Biochemist: What surface of the target does this antibody Fv cover?

Structural biologist: The site lies on a polymerase nucleotidyl transferase domain-containing protein from Nocardioides, where helices, strands and loops bring hydrophobic and charged side chains together. Every structure and outcome here is computed, and none is confirmed by experiment.

Biochemist: The target sequence is: MTGKRARVLEPETFSGAGPRAEALLRHRDEVLDVVQSYGGRDVHVFGSVARGTDHDGSDIDLVFFEDRPVSLLASLWMHRQLNEILGASVDVFAAGELPPRTLDAIAPDAVLL

The starting Fv, numbered sequentially along each chain, is: VH: EVQLQQSGTVLARPGTSVKMSCKASGYTSRYDEVHWVKQRPGQGLEWIGSIFPSINVINYKQKFKGKAKLTAVTSASTAYMEVNSLTNEDSAVYYCTRLDVLTQVDYWGQGTLVTVSA VL: DIQMTQTTSSLSASLGDRVTIGCRASQDVDIDLNWYQQKPDGAVRLLIYYADKLASGVPSRFSGSGSGTHFSLTISNLEQEDIGTYFCHQDYSTVATFGSGTKLEIK

A model of the two together, with the target as the first chain:
């Protein structure tokens, strides 16, 4: 038994109007494809983009769910690819690598992409 | 290897503030959560709070809300804690600690000794 | 806040002994229970995470068990280097807490 906990976030329709939200929506399928290629699923947006308060300097904060750990190299490549696709600073996290309390802290804002 | 280097010993007067630092060197990741722990002489470990700069999450134990302030400068890999309105009860060693979630290796700073005396 | 209780404040044992240190949470913390060791010189390290997972570099003579509200740390074949204070720690809540500690001395 791994002891690793996965938490299911409640899905909500992502709708944002800021510049990062627009970039994310424009490239939605590409983002989902990259995450899926590394074994991830159920990509959620959180932070300022999910709250609708993003501006030109905002990070895009993403969390995805995985059935098995994502390697360090895969994580670095995913991060680089997403930054390139979105033209912005992207922080992408595997849910299984976040403490459960951190997932609880971001859950109120998290929205399914 | 990751090392956490904390700022040096502070001798302080009651009623003043101290700001201490915790700098990470070596490999660091975007899983950059830092925790702060207080230990008074002869006492156990007491969790103060945590800051996860990459996702803007900060948590405090209730007794430290308004007493301690956690900040970070991600580009410098440095976390800070400021403790205000110092009293003798604040005389302690303060540790910063960080877990590398990918390797499951924890790192502790060497501690910052704060002595508050009249 | 979740209270973590270590009813034994100190233990004295002989080299080669098996010792068990208990920890109880005031509410269910699932498996989000960690064990830390503090050496006499003040150095602290993680021993066990998620109740029973051995942290990197920690000897296999350390083991953890439990879930919910009752947890234990077991040290088999006690060695001189095991002198120190052992703390349980929960990070289930957004406010983490440590137990009061159990000091281990070698006879």
């Amino acid at each position: 038994m791994t002891g690793k906990r996965a938490r299911v976030l409640e899905p909500e329709t992502f709708s944002g109007a800021g510049p990062r939200a627009e970039a994310l929506l424009r490239h939605r399928d590409e983002v989902l494809d990259v995450v899926q290629s590394y074994g991830g699923r159920d990509v959620h947006v959180f932070g300022s983009v999910a709250r609708g308060t993003d501006h030109d300097g905002s990070d895009i904060d993403l969390v995805f769910f995985e059935d098995r750990p994502v390697s360090l190299l895969a994580s670095l490549w995913m991060h680089r690819q997403l930054n390139e696709i979105l033209g912005a600073s992207v922080d992408v996290f595997a849910a299984g690598e976040l403490p459960p309390r951190t997932l609880d802290a971001i859950a109120p804002d998290a929205v399914l992409l | 290897e990751v090392q956490l280097q904390q700022s040096g010993t502070v001798l302080a007067r009651p009623g003043t503030s101290v700001k201490m630092s915790c700098k990470a060197s070596g490999y660091t990741s975007r899983y950059d959560e830092v925790h702060w722990v207080k230990q008074r002489p002869g006492q156990g470990l007491e969790w103060i709070g945590s800051i996860f700069p990459s996702i803007n999450v900060i948590n405090y134990k209730q007794k430290f809300k308004g007493k301690a302030k956690l900040t970070a400068v991600t580009s410098a890999s440095t976390a800070y804690m400021e403790v205000n309105s110092l009293t003798n009860e604040d005389s302690a060693v303060y540790y910063c600690t960080r877990l590398d979630v990918l390797t499951q290796v924890d790192y502790w700073g060497q501690g910052t000794l704060v002595t508050v005396s009249a | 806040d979740i209270q973590m209780t270590q009813t034994t404040s100190s233990l004295s044992a002989s080299l080669g002994d098996r010792v068990t240190i208990g920890c109880r949470a005031s509410q269910d913390v699932d498996i989000d229970l960690n064990w830390y060791q503090q050496k006499p010189d003040g150095a602290v390290r993680l021993l066990i995470y998620y109740a029973d997972k051995l942290a990197s570099g920690v000897p296999s003579r350390f083991s953890g068990s439990g879930s919910g509200t009752h947890f234990s740390l077991t040290i088999s074949n006690l060695e001189q280097e095991d002198i120190g204070t052992y703390f349980c720690h929960q990070d289930y809540s957004t406010v983490a807490t440590f137990g009061s500690g159990t000091k281990l001395e070698i006879k």

Would heavy Tyr31Arg, in CDR-H1, count as affinity-maturing?

Structural biologist: No, it erodes predicted affinity. An aromatic ring gives way to a positive charge, but neither version docks reliably, so contacts can't explain the loss.

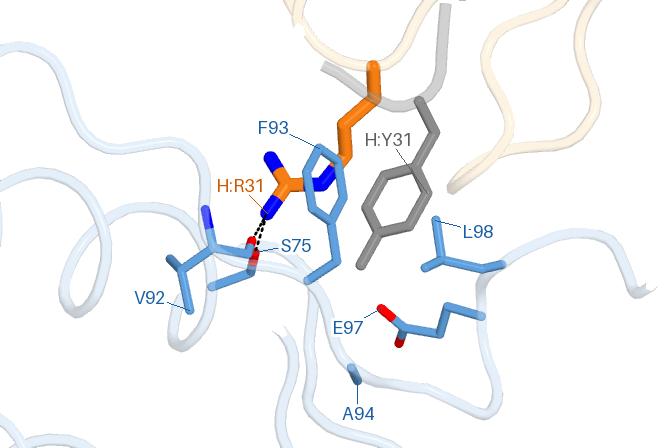
Heavy Tyr31Arg, with the old side chain gray, the new one orange and target residues, including Phe93 and Glu97, blue. Each close-up shows one of several predicted models, with close polar atoms joined by dashes; the text goes by what most predictions agree on, which may be fewer bonds.

Biochemist: Does heavy Ser54Leu, in CDR-H2, raise binding?

Structural biologist: It doesn't; it lowers predicted binding. With a larger, hydrophobic side chain in place of serine, the Fv's position remains uncertain.

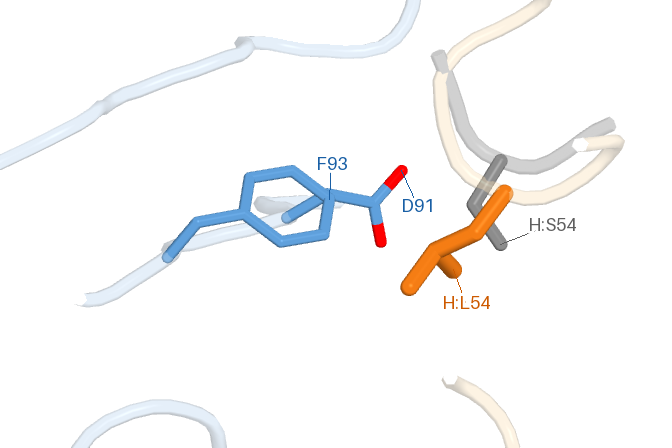
Heavy Ser54Leu with target Asp91 and Phe93.

Biochemist: Is heavy Val57Tyr with light Tyr50Ala predicted to be the better binder?

Structural biologist: No, predicted worse. CDR-H2 gains a ring and CDR-L2 loses one, and I can't separate their effects or trust the docking.

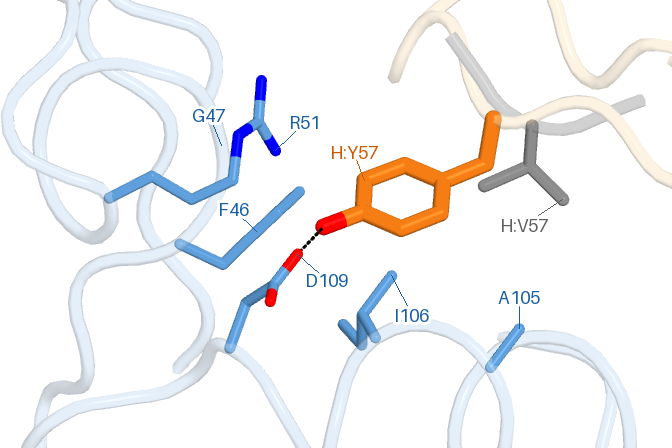
Heavy Val57Tyr with target Phe46, Ala105 and Ile106.

Biochemist: Does heavy Val34Ile with light Lys53Asn outperform the baseline?

Structural biologist: It underperforms in the prediction. Extra bulk in CDR-H1 and a charge removed from CDR-L2 leave the complex unresolved.

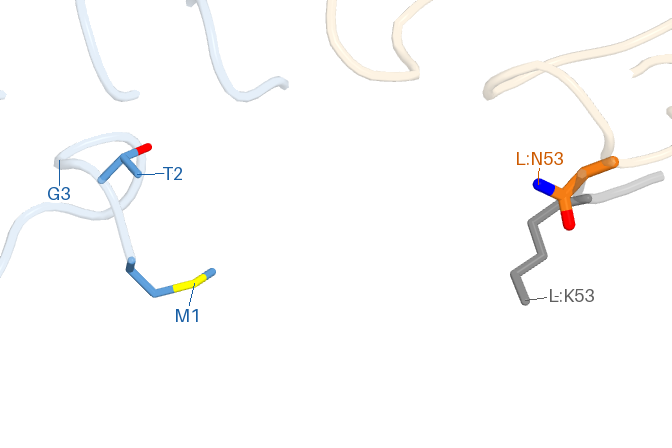
Light Lys53Asn with target Met1, Thr2 and Gly3.

Biochemist: Would light Tyr50Gly with light Thr94Tyr mature affinity?

Structural biologist: No, modelled affinity falls. This step strips a ring from CDR-L2 and adds one to CDR-L3, with no dependable contacts to interpret.

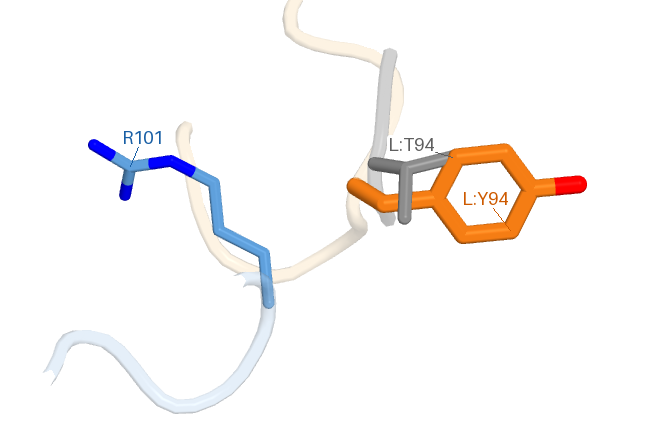
Light Thr94Tyr with target Arg101.

Biochemist: Tell me whether heavy Glu33Gln, in CDR-H1, raises binding.

Structural biologist: It doesn't; computed binding drops. Glutamine keeps the shape but loses the charge, and the docking stays uncertain. The starting Fv remains the baseline.

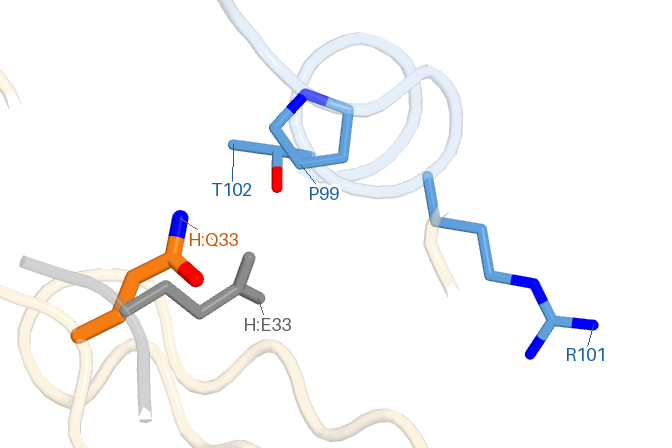
Heavy Glu33Gln with target Pro99, Arg101 and Thr102.

Biochemist: Is the heavy Val57Leu variant the better binder?

Structural biologist: Yes, predicted better, and it becomes the baseline. The Fv now takes up a well-defined position, with this CDR-H2 leucine against target Ala105. Its extra reach over valine probably lets it cover that small hydrophobic spot on a helix.

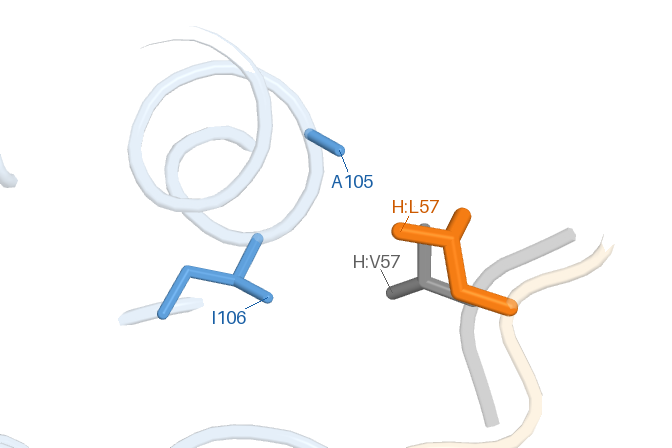
Heavy Val57Leu with target Ala105 and Ile106.

Biochemist: Is it fair to say heavy Arg30Gln with heavy Phe52Tyr outperforms that baseline?

Structural biologist: No, predicted performance is on par, so neither is kept. In CDR-H1, glutamine preserves arginine's hydrogen bond to the target Val92 backbone and its contact with Phe93, but bonds to target His79 instead of Ser75. In CDR-H2, phenylalanine touches target Phe93 and Thr102, tyrosine only Thr102. The Fv shifts, bringing heavy Val101 onto target Pro99 while light-chain bonds to target Lys4 and Arg5 disappear. Gains and losses may cancel.

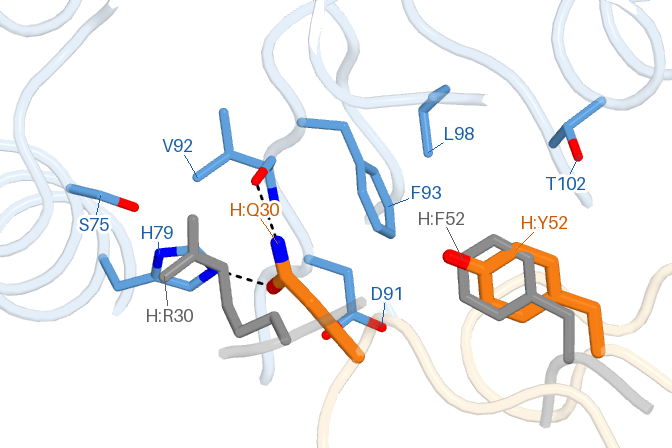
Heavy Arg30Gln and Phe52Tyr with target Ser75, His79, Val92, Phe93 and Thr102.

Biochemist: Would heavy Phe52Leu be an affinity-maturing replacement?

Structural biologist: No, it sharply erodes predicted affinity. Without the ring against target Phe93 and Thr102, reliable docking is lost. Leucine is hydrophobic too, so its shorter, branched shape may be the trouble.

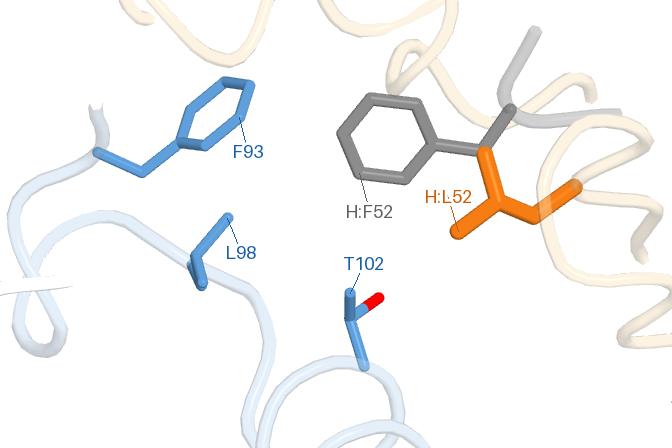
Heavy Phe52Leu with target Phe93, Leu98 and Thr102.

Biochemist: Does heavy Arg30Trp with light Asp28Tyr raise binding?

Structural biologist: It doesn't; predicted binding falls steeply, and the complex loses definition. Bulky rings replace both the arginine that bonds to target Ser75 and Val92 and the CDR-L1 aspartate that pairs with target Lys4. Either could be responsible.

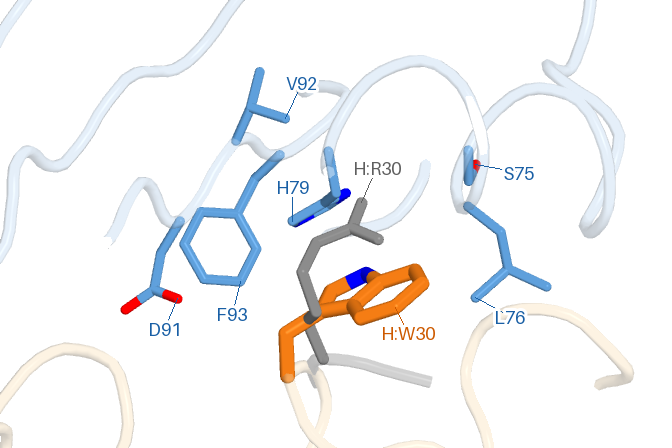
Heavy Arg30Trp with target Ser75, Val92 and Phe93.

Biochemist: Is heavy Leu57Trp predicted to bind better?

Structural biologist: No, predicted far worse. Leucine's contact with target Ala105 gives way to an uncertain placement, perhaps because the indole is too large. That fits the tyrosine result here, though that step has a second replacement.

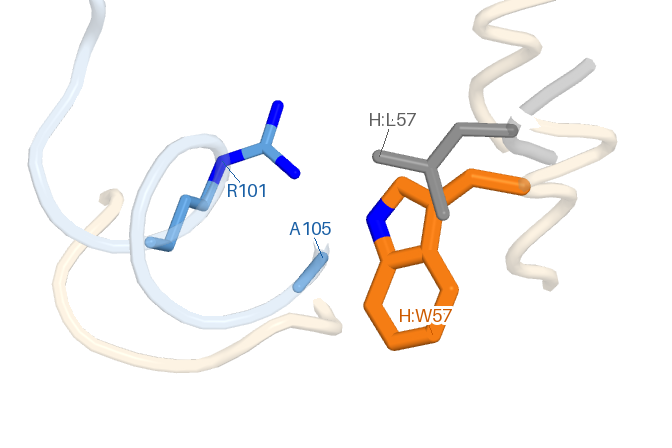
Heavy Leu57Trp with target Arg101 and Ala105.

Biochemist: Does light Tyr92Glu, in CDR-L3, outperform the baseline?

Structural biologist: It underperforms badly in the prediction. Tyrosine rests against target Arg5 and hydrogen-bonds to it through its own backbone. Glutamate could in principle pair with arginine, yet no convincing complex forms.

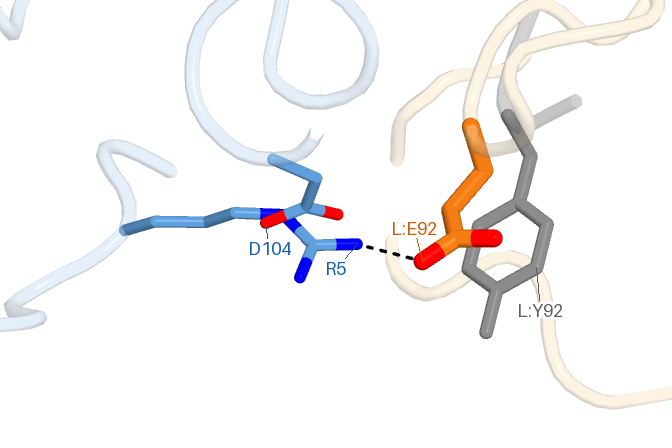
Light Tyr92Glu with target Arg5 and Asp104.

Biochemist: Would heavy Phe52Met mature affinity?

Structural biologist: Yes, predicted affinity improves, and methionine joins heavy Leu57 in the baseline. It keeps the contact with target Phe93 and gives up Thr102. Heavy Val101 now meets target Pro99, while light Asp28 and Asp30 lose their bonds to target Lys4. A flexible, unbranched chain may reach the target as the rings do, where leucine cannot.

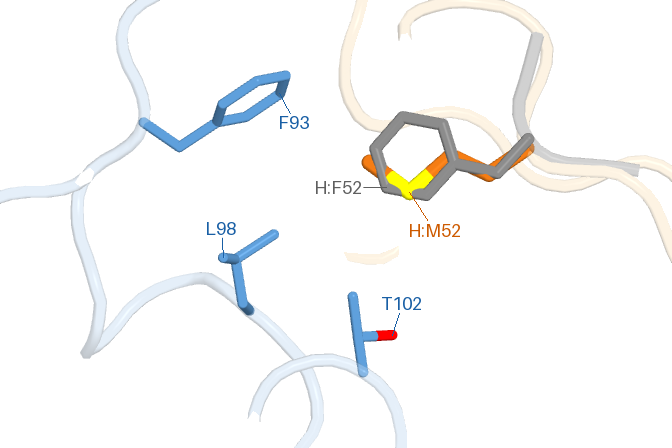
Heavy Phe52Met with target Phe93, Leu98 and Thr102.

Biochemist: Say whether light Asp30Asn, in CDR-L1, raises binding.

Structural biologist: It doesn't; modelled binding is flat, so the baseline stands. Aspartate only grazes target Lys4 and Arg5, and asparagine makes no lasting contact, so this charge seems dispensable.

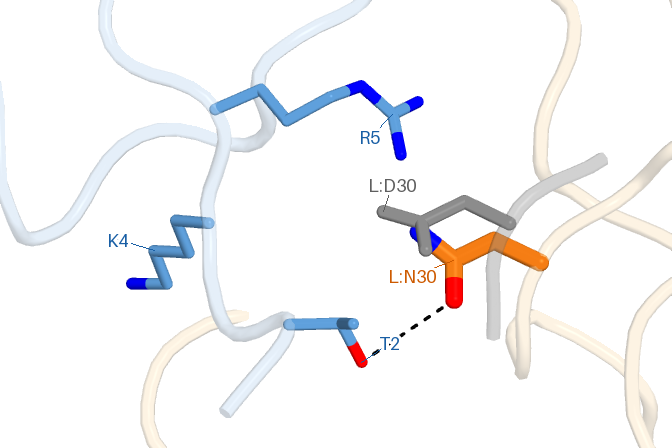
Light Asp30Asn with target Thr2, Lys4 and Arg5.

Biochemist: Is the heavy Glu33Leu variant the better binder?

Structural biologist: No, predicted far worse. Glutamate forms a salt bridge with target Arg101; leucine cannot, and the docking becomes unreliable. Together with the glutamine result, this suggests the negative charge matters.

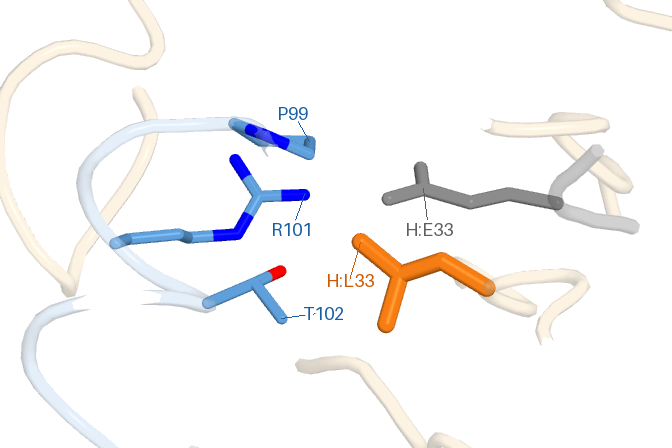
Heavy Glu33Leu with target Pro99, Arg101 and Thr102.

Biochemist: Is it fair to say light Tyr92Gly outperforms the baseline?

Structural biologist: No, it is predicted to underperform by a wide margin. Tyrosine's contacts with target Arg5 give way to an unsettled complex. Glycine could still offer a backbone bond, so the ring may matter, perhaps for holding the loop's shape.

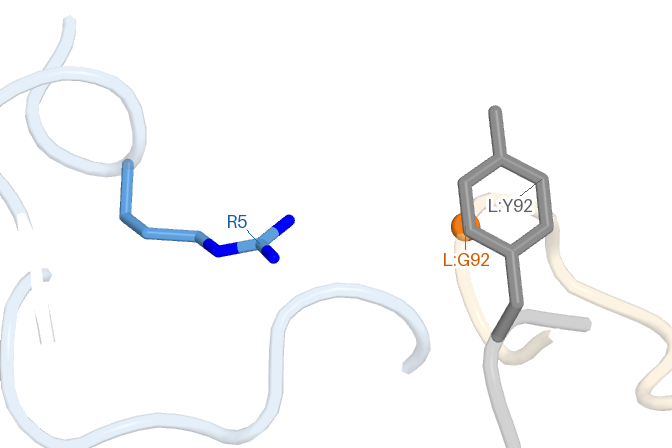
Light Tyr92Gly with target Arg5.

Biochemist: Would heavy Leu99Phe, in CDR-H3, count as affinity-maturing?

Structural biologist: No, expected affinity stays flat, and leucine is retained. It only brushes target Arg101, and phenylalanine finds no consistent partner. Heavy Arg30 gains contact with target Asp91, while light Tyr92 stops packing against target Arg5.

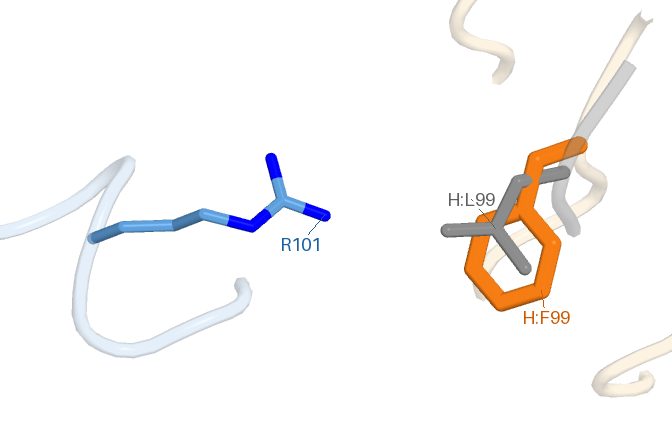
Heavy Leu99Phe with target Arg101.

Biochemist: Does heavy Val105Glu with light Thr94Ile raise binding?

Structural biologist: It does, by a large predicted margin, and both are kept. In CDR-L3, threonine touches target Arg101, whereas the more hydrophobic isoleucine also reaches target Ala105. Heavy position 105, in CDR-H3, has no persistent target contact before or after. Heavy Tyr31 loses a hydrogen bond to the target Ala94 backbone, and light Tyr92 loses its packing against target Arg5. Isoleucine offers the visible explanation, but neither replacement is tested alone, and glutamate could act indirectly.

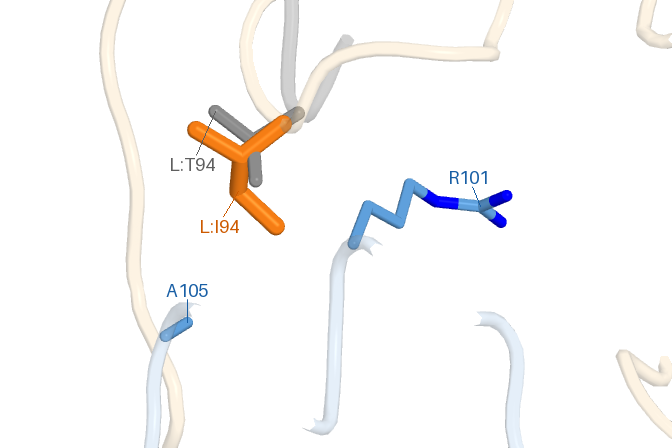
Light Thr94Ile with target Arg101 and Ala105.

Biochemist: Which design is best overall?

Structural biologist: The one carrying heavy Phe52Met, Val57Leu and Val105Glu with light Thr94Ile. It is predicted to bind far better than the start, with a confidently modelled interface.

Its sequence is: VH: EVQLQQSGTVLARPGTSVKMSCKASGYTSRYDEVHWVKQRPGQGLEWIGSIMPSINLINYKQKFKGKAKLTAVTSASTAYMEVNSLTNEDSAVYYCTRLDVLTQEDYWGQGTLVTVSA VL: DIQMTQTTSSLSASLGDRVTIGCRASQDVDIDLNWYQQKPDGAVRLLIYYADKLASGVPSRFSGSGSGTHFSLTISNLEQEDIGTYFCHQDYSIVATFGSGTKLEIK

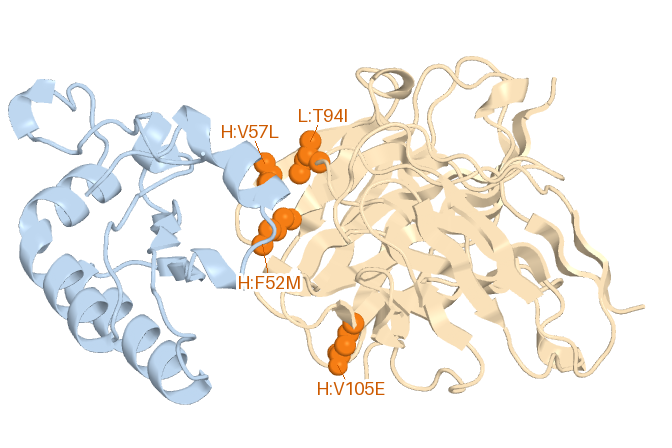
The whole final complex, with the target pale blue, the binder pale orange and side chains that differ from the start as orange spheres.

Biochemist: So what does this target want from a binder?

Structural biologist: The predictions favor covering target Phe93 with heavy Arg30, Tyr31, Met52 and Ile55, the isoleucine also meeting target Phe46. Polar ends add hydrogen bonds, from heavy Arg30 to target Ser75 and the Val92 backbone, and from heavy Tyr31 to target Glu97. Hydrophobic heavy Val101 and Leu102 lie against target Pro99 and Glu97, respectively.

They also favor acids at heavy 33 and light 91 to pair with target Arg101, and medium aliphatic side chains at heavy 57 and probably light 94 to cover target Ala105. They argue against neutralizing heavy Glu33, putting leucine at heavy 52 or a large ring at heavy 57, and trading light Tyr92 for glutamate or glycine, even though its packing against the target appears expendable.